# Tuning a minibinder against 6-carboxy-5,6,7,8-tetrahydropterin synthase

The starting design was a 68-residue minibinder that laid two helices and their connecting loop against bacterial 6-carboxy-5,6,7,8-tetrahydropterin synthase. Every structure and binding outcome described here was computed rather than measured.

Target sequence: MGYIIRVNSKISSSHYLRGYSGKCDRAHGHNFFVEMEIEGGELDKIGILIDFRDAKRILNEFLDKLDHTVLNETEYFKDLNPTAENIAMIIYENTADEVSDISGGKAKVSAIKVWETDENCAEYRP

Starting binder: QSPESRERLERYKRFIRFIYEALFRNGYGYGDGERQERLYYQWIRELLESMNPEERAEFLRFLRELAQ

Predicted starting complex, target first:
């Protein structure tokens, strides 16, 4: 039983997907929409799970490393295809510890959603 | 002009060059070349609007050279 908050952001990035034959799909770009879901059971004395500004800052500080890049050329995806699923997982791995730390362990990232288009998203739940 | 500003400008050039080559030199994308072309011009406009006059002039020269 508890509380959930969500913060969102976006990046504009391009990617291509590597195949087994050594052939690659053509480069393709998206305005990716990203949603971070944070949950916890305990509010502080003023009734906050985690400050939205802190959550958004943590998310954006990592997303700034991906924004306006070719994802395949970043350190995060040079050996990992930058699918929406993997992008969601990588965002989790690079934000979750700080969310936990800044909240004193009272809040945790429970999901990352990544939308390549308005209609389709991939979600990573640890 | 700061080292961060120069690095950011070079990142934007690399990003735009990659998309330009995919659209106009390597042929068709994932069956949505028109959408990709709209994103390309959208991103150029957004980047130019974020730049100071010196950065914008340099980026415009880059775009002209790219289209050669």

On the binder's first helix, Arg11 rested against target Thr69, Tyr12 against target His68, and Ile19 against target Ser14. Phe15 covered target Ser12, Ser13, His68 and Thr69, while Phe18 met target Tyr16, Ala27 and Val70. In the binder's loop, Asn26, Gly27 and Tyr30 hydrogen-bonded to target Arg26. On the second helix, Gln36 lay against target His28 and Gly29, Trp43 hydrogen-bonded to target Ser12 and Asn31, and Leu47 leaned on target His68.

Each mutant was made from the best design so far, called the parent. Residues belong to the binder unless marked as the target's.

## The first helix and its neighbours

The binder received R11L+F18V+Q36N, and the predicted outcome was a steep decline in binding. No reliable pose emerged, so only the old contacts offered clues. Valine probably could not fill the largely nonpolar patch under Phe18, and asparagine may have been too short to replace Gln36 against target His28. Arg11 also lost its charge, so no single mutation could be blamed.

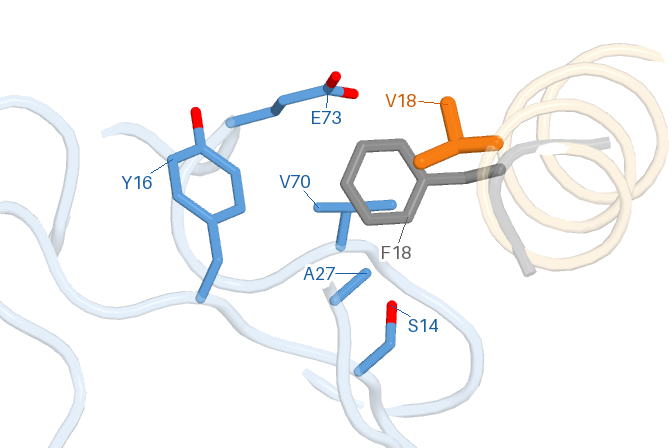
F18V laid onto the parent's pose near target Tyr16, Ala27 and Val70, with the old side chain gray, the new one orange and target residues blue. Only one of the repeated predictions is pictured each time, with dashes for its possible hydrogen bonds; the discussion ignores those that don't recur across predictions.

When Y12H+F15V+I19S was introduced, the prediction was much looser binding. This mutant could not be placed with confidence either. All three side chains shrank, which plausibly removed too much of the surface covering the target's Ser12 to Ser14 strand and its His68 loop.

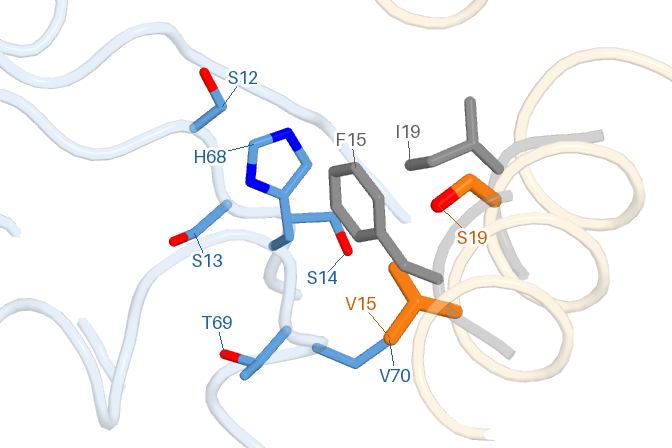
F15V and I19S laid onto the parent's pose beside target Ser12, Ser13, Ser14, His68 and Thr69.

On assessment, R11K+Y30N outperformed the parent in predicted binding. Lys11 kept arginine's contact with target Thr69 and added a hydrogen bond to the backbone of target Asp67. Asn30 gave up tyrosine's hold on target Arg26 and His28, and Asn26 lost its backbone bond to target Arg26. Lysine's amino group suits a backbone carbonyl and may have outweighed those losses, although neither mutation was tested alone. Both were carried forward.

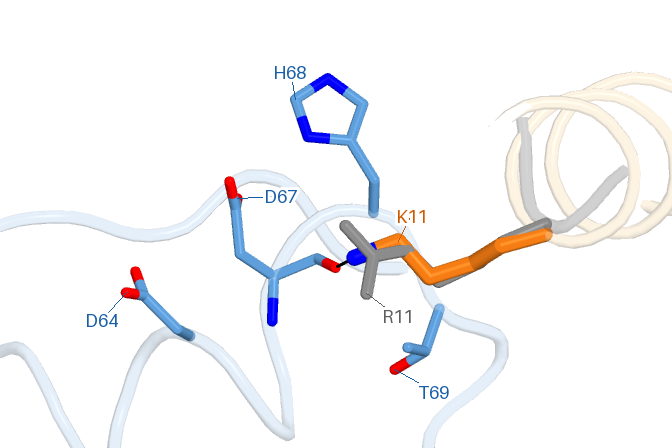
R11K with target Asp64, Asp67, His68 and Thr69.

## Around the target's Arg26 to Asn31 segment

The D32A+L39F+Q42Y mutant was expected to bind far less tightly than the parent. Asp32, Leu39 and Gln42 had only grazed the target between His28 and Asn31, so lost contacts did not explain why the mutant had no dependable pose. Two added aromatic rings may have crowded this edge.

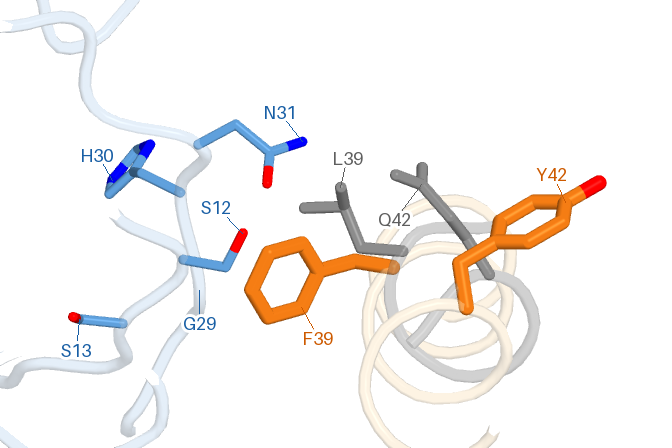
L39F and Q42Y near target Gly29, His30 and Asn31.

With R14G+Y28F+L39E, the binder's modelled affinity fell. Arg14 had formed a salt bridge with target Glu73, whereas glycine, which also tends to destabilize helices, merely brushed target Val70. Tyr28 had lain across target Arg26, Ala27 and His28 and hydrogen-bonded to the Ala27 backbone; phenylalanine, lacking the hydroxyl, kept only a faint touch on target Arg26. Glu39 stayed marginal, and Asn26 regained its backbone bond. Either lost polar anchor could have contributed to the decline.

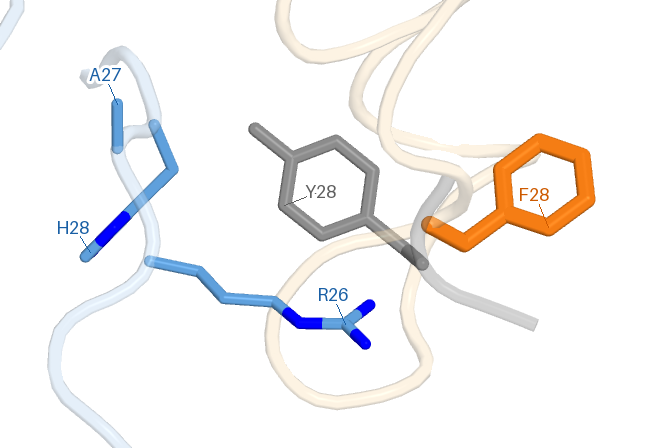
Y28F beside target Arg26, Ala27 and His28.

## Target Ser14 and the edges of the interface

The single mutation I19N was made, and the computed result was an improvement in binding. Isoleucine had simply rested against target Ser14, while asparagine hydrogen-bonded to it. Here the credit belonged to one mutation, and the likely reason was that an amide of similar size gave the polar serine a partner. This mutant became the parent.

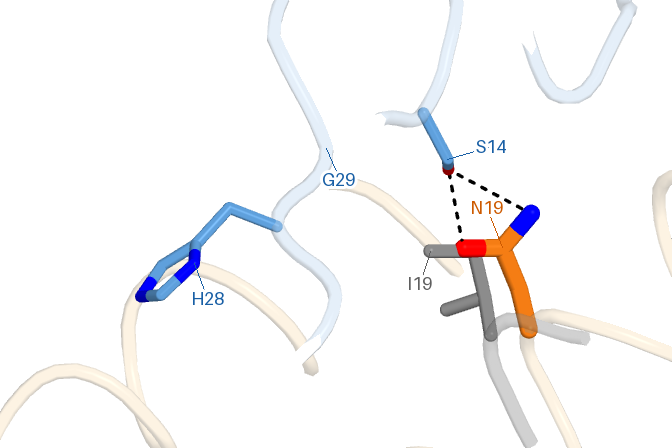
I19N with target Ser14, His28 and Gly29.

Introducing Y12N+G27T+L39D gave much looser predicted binding. Asn12 hardly reached target His68, against which the tyrosine had sat. Leu39, which in this parent lay against target Gly29, became an aspartate that only skimmed target Asn31. Thr27 preserved the backbone bond to target Arg26. Lost packing was a plausible cause, despite added contacts from Phe15 to target Ser12 and from Trp43 to target Asn31.

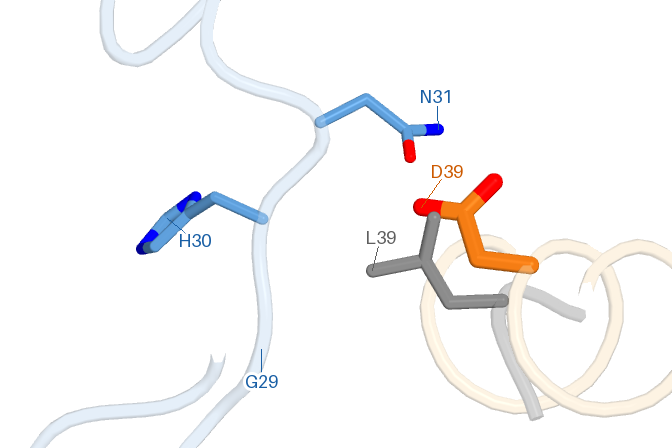
L39D near target Gly29, His30 and Asn31.

When K11E+R14N+Q42N was assessed, its predicted binding fell far short of the parent's. No trustworthy pose remained. In the parent, Lys11 had hydrogen-bonded to the backbones of target Asp64 and Asp67, and Arg14 had paired with target Glu73, while Gln42 was peripheral. Removing two positive charges and adding a negative one probably suited this acidic region poorly.

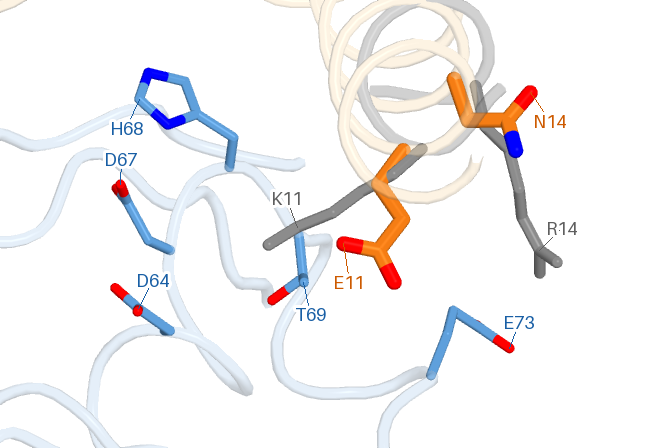
K11E and R14N with target Asp64, Asp67, His68, Thr69 and Glu73.

The S5A+N26E+R35E mutant was predicted to bind more tightly than the parent, and it took the parent's place. The contacts did not explain the gain. None of the new residues touched the target steadily, Arg35's hydrogen bond to the target Gly29 backbone disappeared, and Lys11 no longer leaned on target His68. Alanine's preference for helices or the altered surface charge might have helped indirectly.

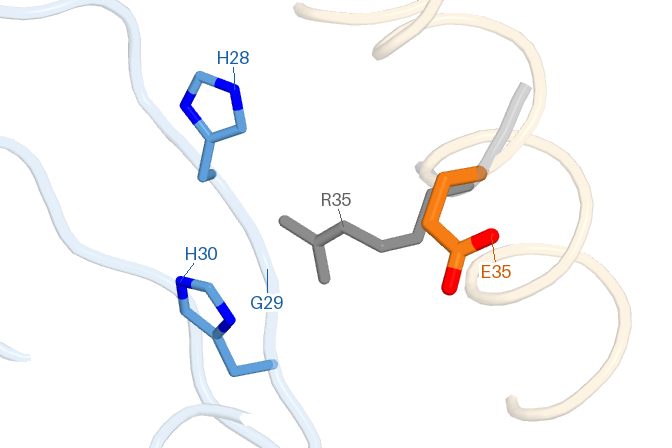
R35E near target His28, Gly29 and His30.

## The phenylalanines of the first helix

Through F15H+Q36N+L47Y, the computed affinity dropped sharply. His15 kept most of phenylalanine's neighbours and hydrogen-bonded to target Ser14, and Tyr47 added a hydrogen bond to target His68, which Lys11 touched again. Asn36 still bonded to the target Gly29 backbone but no longer lay against target His28, and Gly27 lost its bond to target Arg26. New hydrogen bonds need not be gains: polar groups must shed water to form them, and here they may not have repaid the loss of nonpolar character and packing.

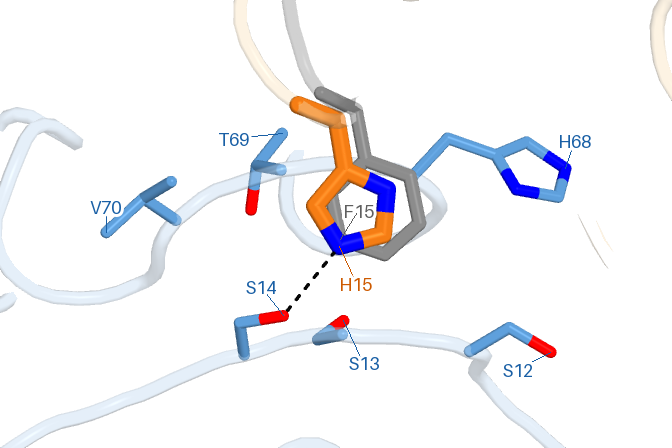
F15H among target Ser13, Ser14, His68 and Thr69.

The parent was given F18D+D32N+L39E, and a large decline in binding was predicted. The mutant had no convincing pose. Phe18 had nestled among target Ser14, Tyr16, Ala27 and Val70, where burying a small, charged aspartate would probably be costly. Asp32 had by now come to rest against target His28 and hydrogen-bond to it, so neutralizing it may also have mattered. Leu39 had made only light contact.

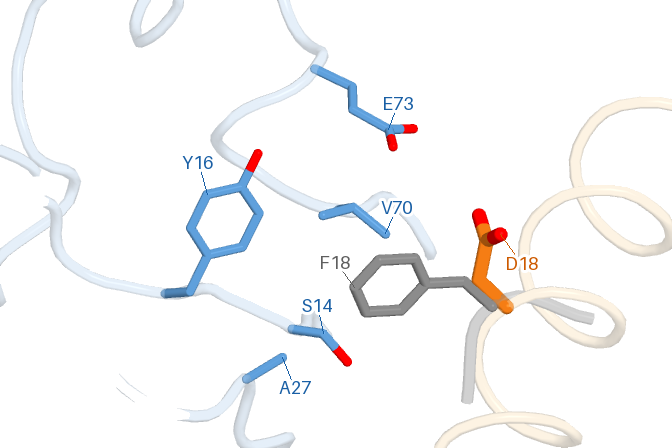
F18D laid onto the parent's pose near target Ser14, Tyr16, Ala27 and Val70.

With F18N+Q36N introduced, modelled binding was much looser. Again the binder could not be placed reliably. Asparagine carries no charge, which suggested that position 18 needed the ring's bulk and nonpolar surface, in keeping with the valine and aspartate mutants. However, shortening Gln36, which had engaged target His28 and Gly29, could also have been responsible.

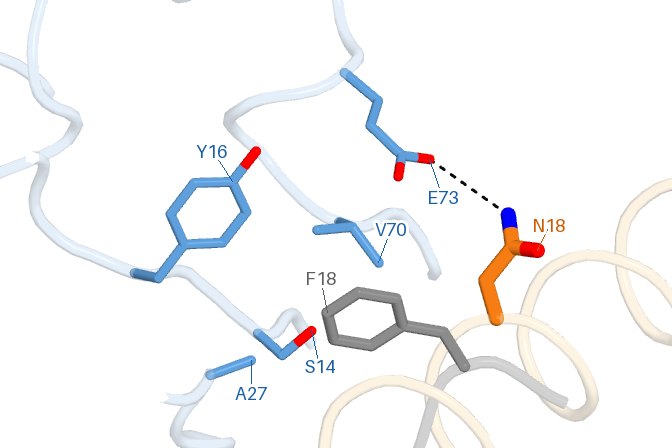
F18N with target Ser14, Tyr16, Ala27 and Val70.

## Around target His68

Assessed alone, L47A underperformed the parent in predicted binding. Leucine had pressed against target His68, whereas alanine made no lasting contact. Lys11 regained its contact with that histidine, but this apparently did not compensate. Position 47 seemed to need enough length to reach the ring.

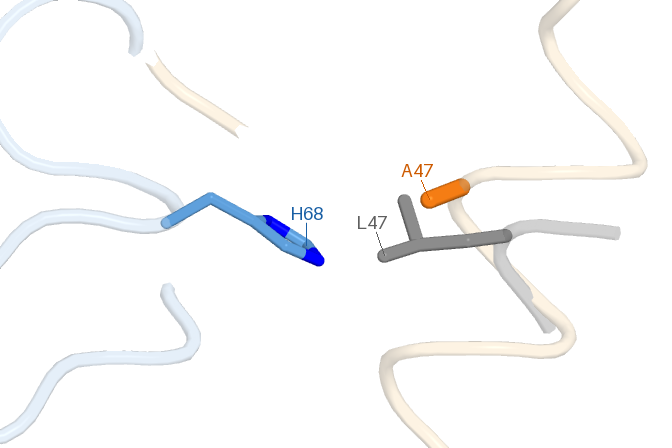
L47A beside target His68.

The K11R+Y12F+Q36I mutant was expected to bind much less tightly than the parent. Arg11 kept the bonds to the target Asp64 and Asp67 backbones, and Phe12 still met target His68. Ile36, however, lost both glutamine's contact with target His28 and its bond to the target Gly29 backbone. The loop's contacts also shifted: Gly27 and Tyr28 lost their hydrogen bonds, while binder Gly29 bonded to target Ala27 and Asn30 engaged target His28 and Gly29. This pointed toward Q36I, without isolating it.

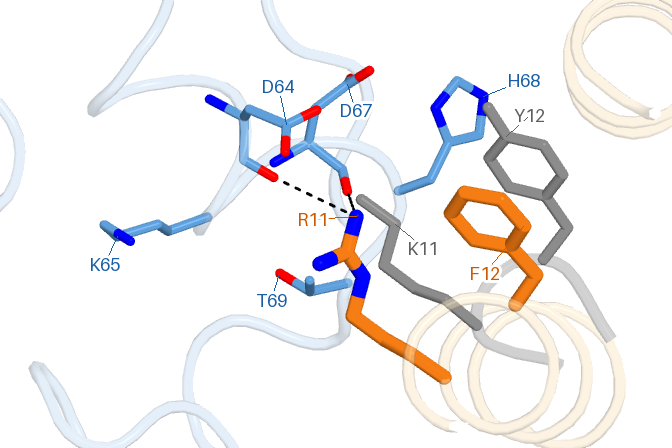
K11R and Y12F with target Asp64, Asp67, His68 and Thr69.

Modified by K11R+Y12Q+Y28F, the binder showed a steep fall in predicted affinity. This time Arg11 lay against target Thr69 without lysine's backbone bonds, and Gln12 scarcely reached target His68. Phe28 touched target Ala27 and His28 but again lacked tyrosine's hydrogen bond. Any of these losses might have outweighed the contact that Gln36 gained with target Gly29.

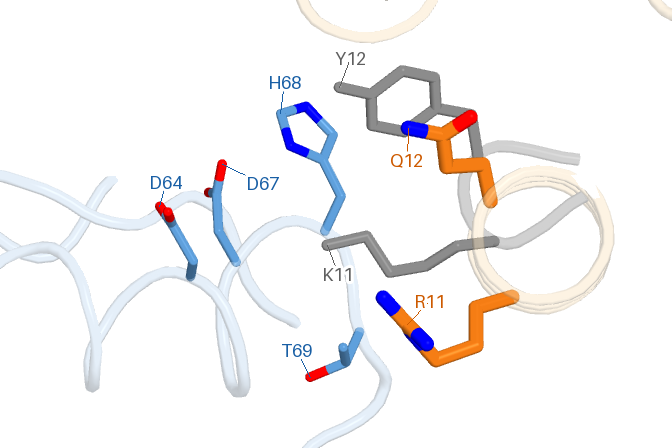
K11R and Y12Q near target Asp64, Asp67, His68 and Thr69.

The mutations N19Q+L47E were made, and the predicted outcome was a decline in binding. Gln19 retained the hydrogen bond to target Ser14, Glu47 both touched and hydrogen-bonded to target His68, and Lys11 also met that histidine. The contacts therefore offered no clear explanation. Partly burying a charge at position 47, or immobilizing a longer amide at position 19, may have carried a cost.

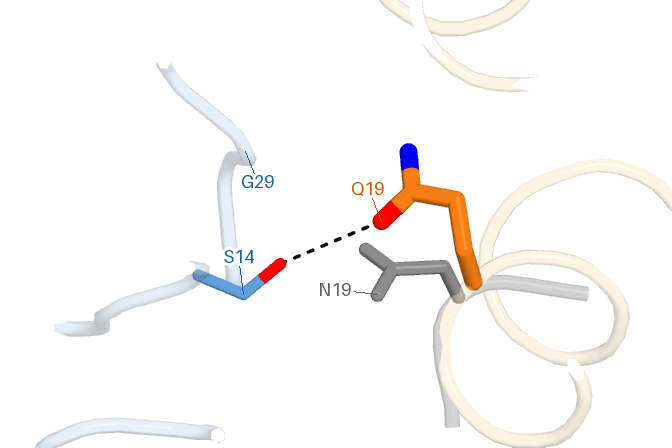
N19Q with target Ser14 and Gly29.

## The whole interface

The best design was the starting binder with S5A+R11K+I19N+N26E+Y30N+R35E. It was predicted to bind far better than the start, and its interface was modelled with confidence.

Final binder: QSPEARERLEKYKRFIRFNYEALFREGYGNGDGEEQERLYYQWIRELLESMNPEERAEFLRFLRELAQ

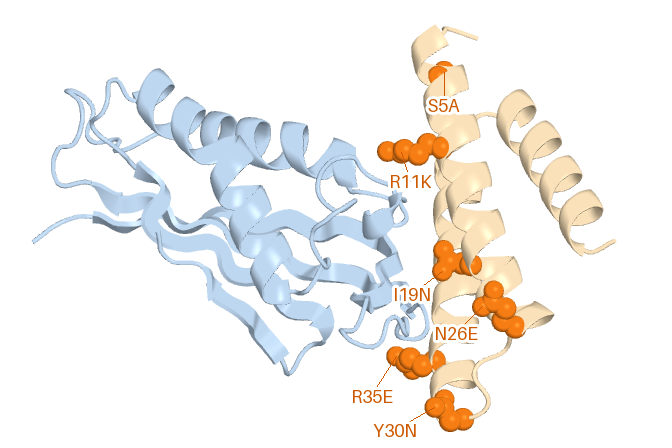
The final complex, with the target pale blue, the binder pale orange and the side chains that differ from the start as orange spheres.

The predictions favored an aromatic centre on the first helix: Tyr12 against target His68, Phe15 between the target's Ser13 to Ser14 stretch and its His68 loop, and Phe18 against target Tyr16, Ala27 and Val70. Around it they favored Lys11 for the backbone of target Asp64 and Asp67, a positive residue at position 14 near target Glu73, and a short amide at position 19 for target Ser14.

In the loop and second helix, the favored design used Gly27's backbone and Tyr28 to hold target Arg26 and Ala27, Asp32 for target His28, the long amide of Gln36 for target His28 and Gly29, and nonpolar Leu47 for target His68. Trp43 bridged target Ser12 and Asn31 but was never varied. Only positions 19 and 47 were tested alone, so the other preferences were less certain.

The predictions argued against shrinking the aromatic residues or making them more polar, removing Tyr28's hydroxyl, replacing Gln36 or Leu39, shortening Leu47, and placing negative charge at position 11. They favored a new hydrogen bond at target Ser14 when it came from Asn19, but gave no support to trading established packing for extra polar contacts elsewhere.